# Mutating a helical minibinder against an IS200-like transposase domain

The starting design is a 64-residue minibinder with two main helices. Its target is a transposase IS200-like domain-containing protein from the Microgenomates group.

Target sequence: MYRKDLLITGHIYHIFNRGVNKATIFYSEDDYRRFYETAIHYLNKRVKYSSSQTFSDTVSLDSADTVSEENDKVEVLAYCLMPNHFHFLVKQIADGGITDYFRHLLNAYSHYVNIKYKRIGPLFQGPFRNLLVETDEQLVHLSRYIHLNPLVAGLVADARNYMWSSYMACLGEKKNGLCDGKIIKGYFKSAREYEKFVLDQADYARELERIKHLTVDYA

Starting binder sequence: MKRLSREERKKLIKDLAYYADFMFMDEFFDEVDEIGIKNEEDIEELKRRLMRKYKRIIKRLLRR

The binder's first helix supplies most of the interface. Its Tyr18, Tyr19 and Phe22 lie against the target's helices around His141 and Tyr145, while its Phe29, Asp30 and Asp33 reach the target's strands. The second helix rests Ile57 and Leu61 against the target's Leu208 and Ile211.

All structures and binding changes here come from a prediction model, with nothing measured. Each mutant is made from the best design so far, the current lead, and compared with it.

## Asp15Arg and Asp26Gly

Placed in the starting design, Asp15Arg and Asp26Gly shift predicted binding unfavorably. Asp15 originally forms a salt bridge with the target's Arg144, and Asp26 hydrogen-bonds to the target's Tyr145. Arginine reverses a charge, and glycine removes a side chain and tends to destabilize helices. Either could matter, but the model cannot place this mutant reliably, and it is dropped.

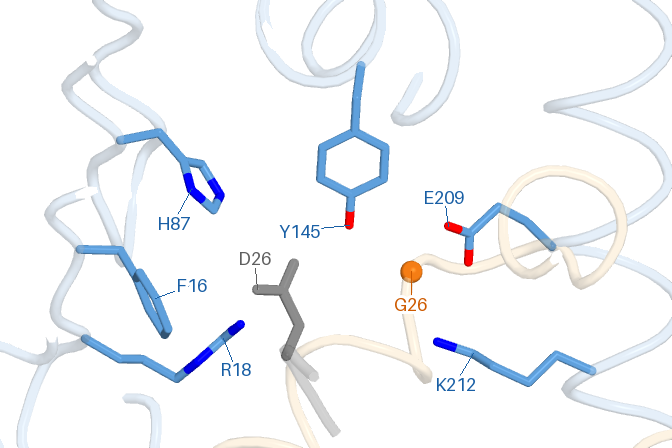
Asp26Gly overlaid on the earlier pose near the target's Arg18, His87 and Tyr145, with the old side chain gray, the new residue orange and target residues blue. Dashes in these pictures mark polar contacts in a single prediction; the text counts only contacts that most of the models share.

## Phe22Met and Asp33Phe

With Phe22Met and Asp33Phe, the binder is predicted to bind less tightly. Phe22 normally nestles against the target's His141, Leu142 and Tyr145, and Asp33 pairs with the target's Arg129. Losing the ring or the charge could be responsible, though no dependable pose emerges to check. Neither mutation is kept.

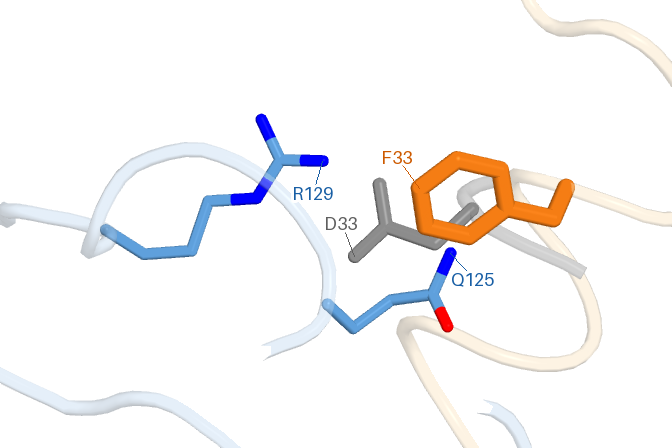
Asp33Phe overlaid on the earlier pose, beside the target's Gln125 and Arg129.

## Lys14Gln and Tyr19Asp

Lys14Gln and Tyr19Asp together appear to impair modelled binding. Glutamine cannot reproduce Lys14's salt bridge with the target's Glu137, and aspartate is much smaller than Tyr19, which spans the target's Tyr145, Gln201, Ala205 and Leu208. The mutant's position is uncertain and the two effects cannot be separated. The starting design remains the current lead.

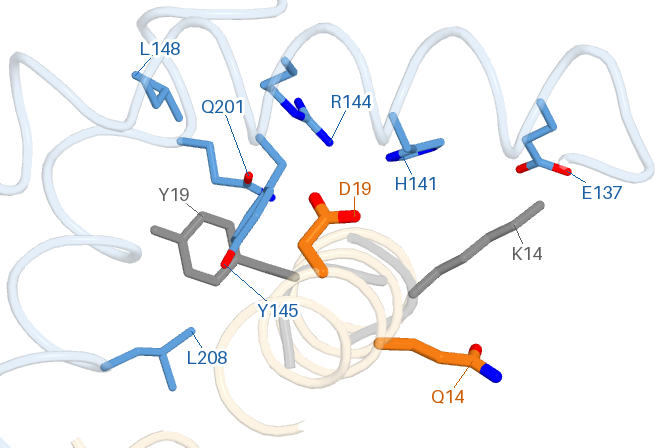
Tyr19Asp and Lys14Gln overlaid on the earlier pose, with the target's Glu137, Arg144, Tyr145 and Gln201.

## Glu44Arg and Arg48Gln

For Glu44Arg and Arg48Gln, predicted binding goes up. Neither second-helix position has a steady target contact beforehand, and afterward Arg44 only grazes the target's Glu134.

The pose shifts, however. The binder's Met23 backbone and Phe24 engage the target's Lys212, its Met25 meets the target's His14, and its Asp26 loses the hydrogen bond to the target's Tyr145. The mutated residues' own contacts do not explain the gain, which may be indirect. This mutant becomes the current lead.

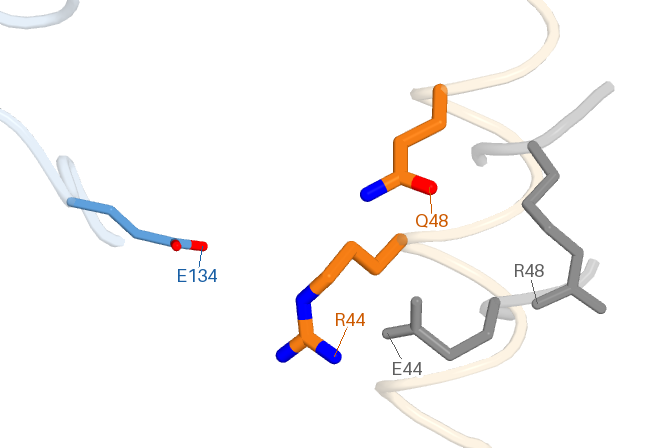
Glu44Arg and Arg48Gln with the target's Glu134, the old binder overlaid on the new pose.

## Phe22Tyr and Asn39Tyr

Adding Phe22Tyr and Asn39Tyr to the current lead moves predicted binding in the wrong direction. Asn39 is a loop residue with no stable target contact. At position 22, tyrosine adds a hydroxyl that might be hard to accommodate beside the target's Leu142 and Tyr145. That remains a guess without a trustworthy pose, and both mutations are discarded.

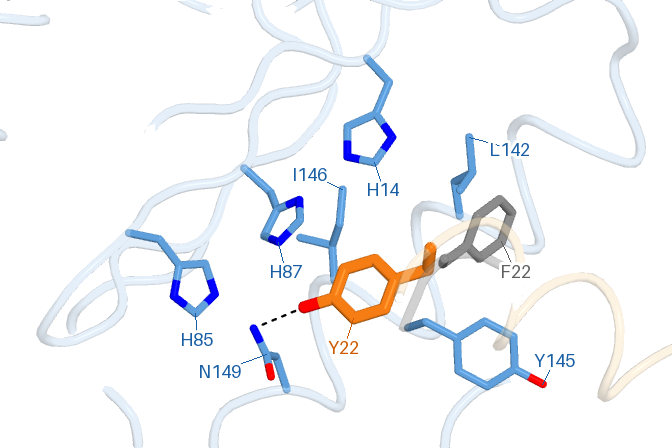
Phe22Tyr among the target's His14, His87, Leu142 and Tyr145.

## Glu27Tyr and Lys38Glu

With Glu27Tyr and Lys38Glu, the modelled binder holds the target less tightly. Position 27 trades a salt bridge with the target's Lys212 for contact with its Val216, and loop position 38 stops brushing the target's Met1 and Tyr2. The pose shifts, undoing the recently gained contacts of the binder's Met23, Phe24 and Met25. The lost charge pair may contribute, and the current lead stands.

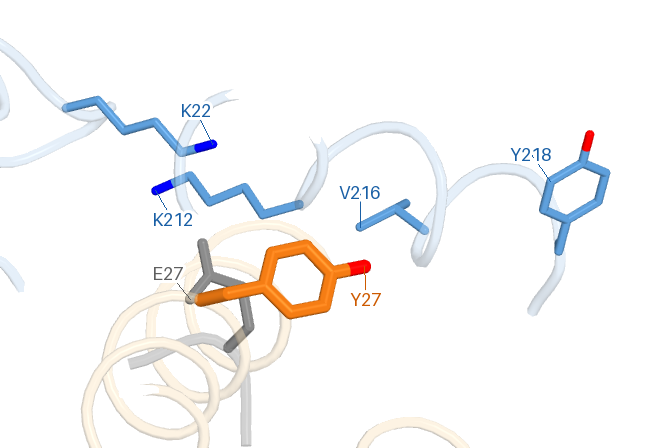
Glu27Tyr near the target's Lys212, Val216 and Tyr218.

## Tyr18Arg and Phe24Asp

Tyr18Arg and Phe24Asp appear to impair predicted binding severely. In the current lead, Tyr18 covers the target's Glu137, Gln138 and His141, and Phe24 leans on the target's Lys212. The new charges look complementary on paper, but may be poor substitutes for broad aromatic surfaces. The model finds no convincing placement, and the pair is rejected.

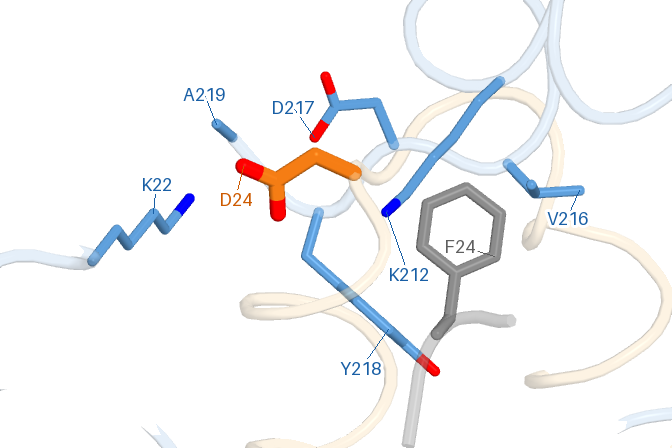
Phe24Asp overlaid on the earlier pose, near the target's Lys212, Val216 and Tyr218.

## Asp26Glu

With Asp26Glu alone, predicted binding goes up. Asp26 touches the target's Phe16 and has a backbone hydrogen bond with its Arg129. Glu26 instead lies against the target's His87 and Tyr145 and hydrogen-bonds to both. The charge is unchanged, so the extra methylene's reach is the likely advantage.

The pose also adjusts: the binder's Tyr18 gains a hydrogen bond to the target's Glu137, while the contacts its Met23, Phe24 and Met25 gained earlier disappear. Glu26 joins the current lead.

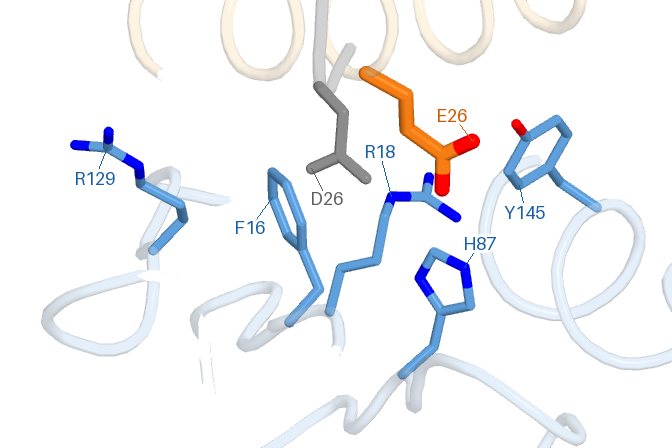
Asp26Glu with the target's Phe16, His87, Arg129 and Tyr145.

## Asp33Glu and Leu46Ala

Introducing Asp33Glu and Leu46Ala leaves predicted binding about where it was. Glu33 preserves the contact with the target's Gln125 and the salt bridge with its Arg129, now also lying against that arginine. Position 46 has no steady target contact either way. Extra reach seems to offer little when the partner is already within range, and the current lead is unchanged.

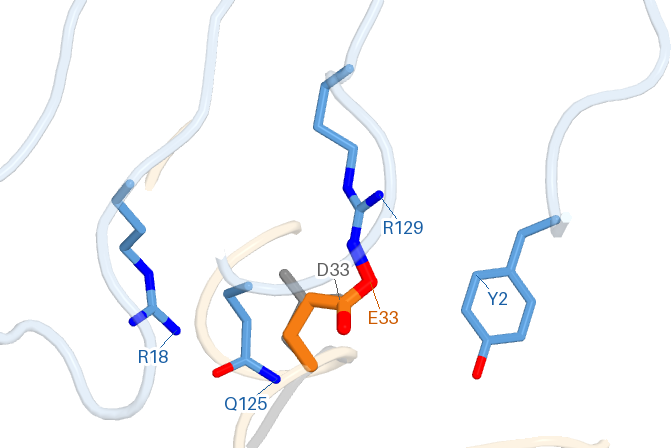
Asp33Glu beside the target's Gln125 and Arg129.

## Phe22Met and Phe29Tyr

With Phe22Met and Phe29Tyr, the binder is expected to bind far less tightly. Met22 keeps the target's Leu142 and Tyr145 and reaches its His14, but loses its His141. Tyr29 keeps the target's Phe16 and Arg129 but loses its Leu131. Farther away, the binder's Asp15 loses its salt bridge to the target's Arg144.

Both mutants containing Met22 fare poorly, suggesting a preference for phenylalanine, although neither isolates it. These mutations are left behind.

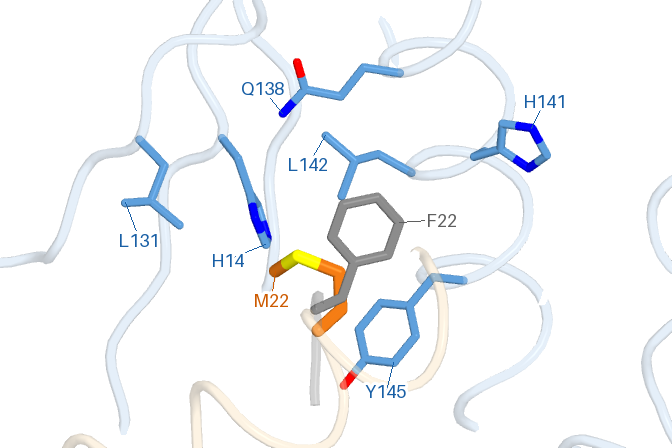
Phe22Met among the target's His14, His141, Leu142 and Tyr145.

## Tyr19Asp and Met51Asn

Tyr19Asp and Met51Asn appear to improve computed binding. Asp19 still touches the target's Tyr145 and Leu208, gives up its Ala205, and hydrogen-bonds to its Gln201. Position 51 has no lasting target contact before or after.

The new hydrogen bond may compensate for the smaller side chain. Tyr19Asp also appears in an earlier, unfavorable mutant, so its companion mutation or the surrounding design probably matters. Both mutations enter the current lead.

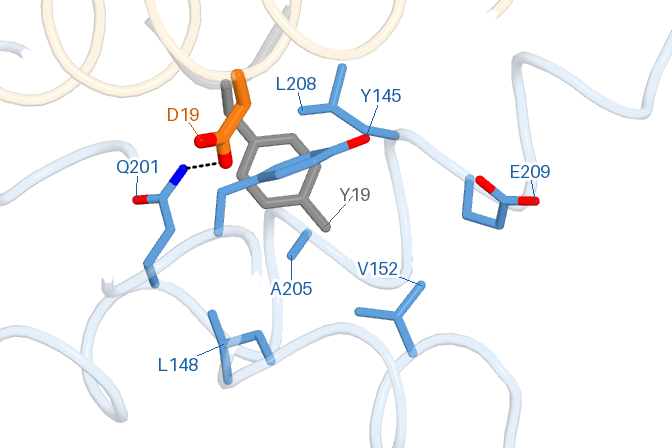
Tyr19Asp near the target's Tyr145, Gln201, Ala205 and Leu208.

## Asp15Asn and Arg56His

For Asp15Asn and Arg56His, predicted binding drops sharply. Asp15 hydrogen-bonds to the target's His141 and pairs with its Arg144, whereas Arg56 only skims the target's Tyr218. Asparagine keeps aspartate's shape without its charge, but with no reliable pose, the loss cannot be pinned on either mutation. The current lead stays.

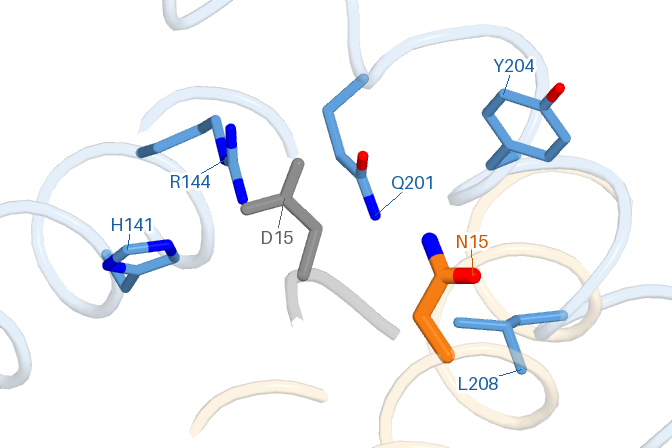
Asp15Asn overlaid on the earlier pose, near the target's His141, Arg144 and Gln201.

## Leu12Lys and Asp19Trp

In the current lead, Leu12Lys and Asp19Trp shift predicted binding very unfavorably. Lys12 stays against the target's Tyr204 and adds a salt bridge to its Asp200. Trp19 spreads across the target's Tyr145, Ala205, Leu208 and Glu209, but loses the hydrogen bond to its Gln201. The binder's Tyr18 also loses its hydrogen bond to the target's Glu137. The added contacts may not make up for these losses, and neither mutation is retained.

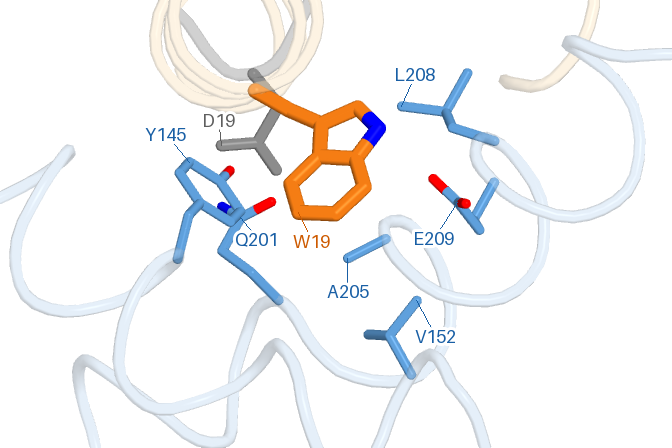
Asp19Trp with the target's Tyr145, Gln201, Ala205, Leu208 and Glu209.

## Asp15Ala and Lys38Glu

With Asp15Ala and Lys38Glu, the binder is predicted to bind more tightly. Ala15 gives up the bonds to the target's His141 and Arg144 and sits against its Gln201. The binder's Asp19 takes over the Arg144 salt bridge, and its Arg64 pairs with the target's Glu207. Position 38 makes no steady target contact with either residue.

A charge at position 15 thus seems dispensable when Asp19 can stand in. Small, helix-favoring alanine may permit that handover where asparagine does not, though neither is tested alone. This mutant becomes the current lead.

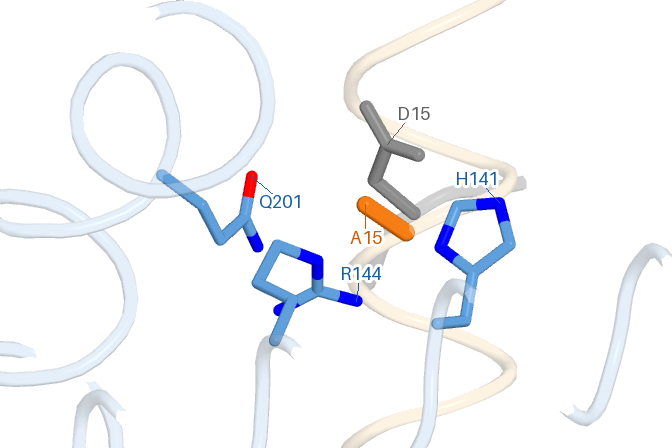
Asp15Ala beside the target's His141, Arg144 and Gln201.

## Glu41Pro

Glu41Pro appears to impair predicted binding greatly, and the model no longer settles on a pose. Glu41 has no steady target contact, so lost contacts offer no explanation. Proline lacks a backbone amide hydrogen and restricts backbone geometry, which may disturb the second helix. It is not adopted.

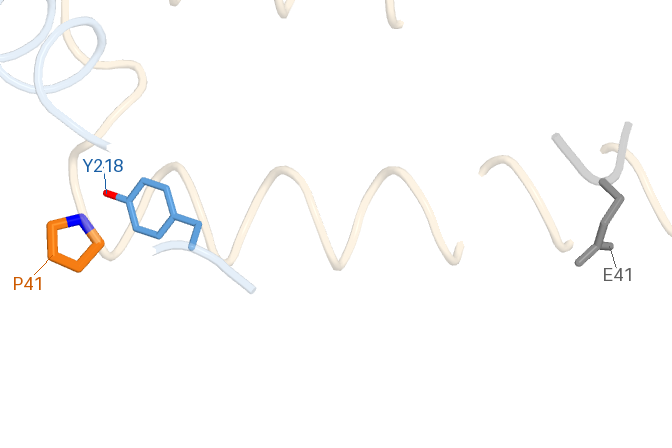
Glu41Pro overlaid on the earlier pose, with the target's Tyr218.

## Met23Ile and Asp30Tyr

For Met23Ile and Asp30Tyr, predicted binding falls steeply. Ile23 keeps the target's Tyr145 and Leu208 but no longer reaches its Lys212. Tyr30 touches the target's Phe16, Asn17 and Arg18, yet forfeits the Arg18 salt bridge. The binder's Ala15 and Asp19 also lose some packing. Either the shorter, branched side chain or the missing charge could be costly, and the pair is set aside.

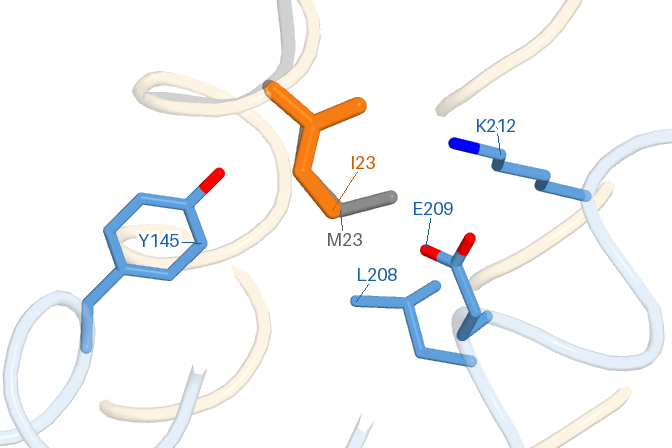
Met23Ile near the target's Tyr145, Leu208 and Lys212.

## The final design and what the target wants

The best design overall carries Asp15Ala, Tyr19Asp, Asp26Glu, Lys38Glu, Glu44Arg, Arg48Gln and Met51Asn. Its interface is confidently modelled, and its predicted binding is far better than the starting design's.

Final binder sequence: MKRLSREERKKLIKALAYDADFMFMEEFFDEVDEIGIENEEDIRELKQRLNRKYKRIIKRLLRR

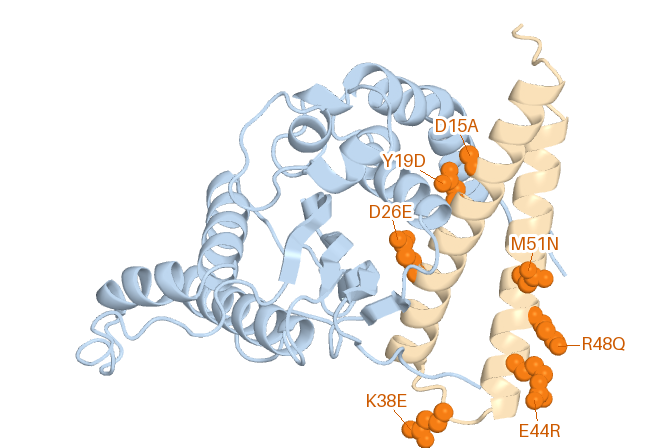
The final complex, with the target pale blue, the binder pale orange and side chains that differ from the start as orange spheres.

The predictions favor an aromatic and nonpolar core on the binder: Tyr18 and Phe22 around the target's His141, Met23 reaching its Leu208 and Lys212, and Phe29 against its Phe16 and Leu131. The binder's Ile57 and Leu61 add nonpolar contact with the target's Ile211.

Around that core, they favor well-placed acids. Glu26, hydrogen-bonded to the target's His87 and Tyr145, is the only improvement isolated by a single mutation. Asp19, with a small alanine at position 15, serves the target's Arg144 and Gln201. Asp30 pairs with the target's Arg18, and either acid at position 33 suits its Arg129.

The predictions discourage proline at binder position 41. More tentatively, since the evidence comes from paired mutations, they discourage replacing the core aromatics or trading the acids at positions 19, 30 and 33 for bulky rings.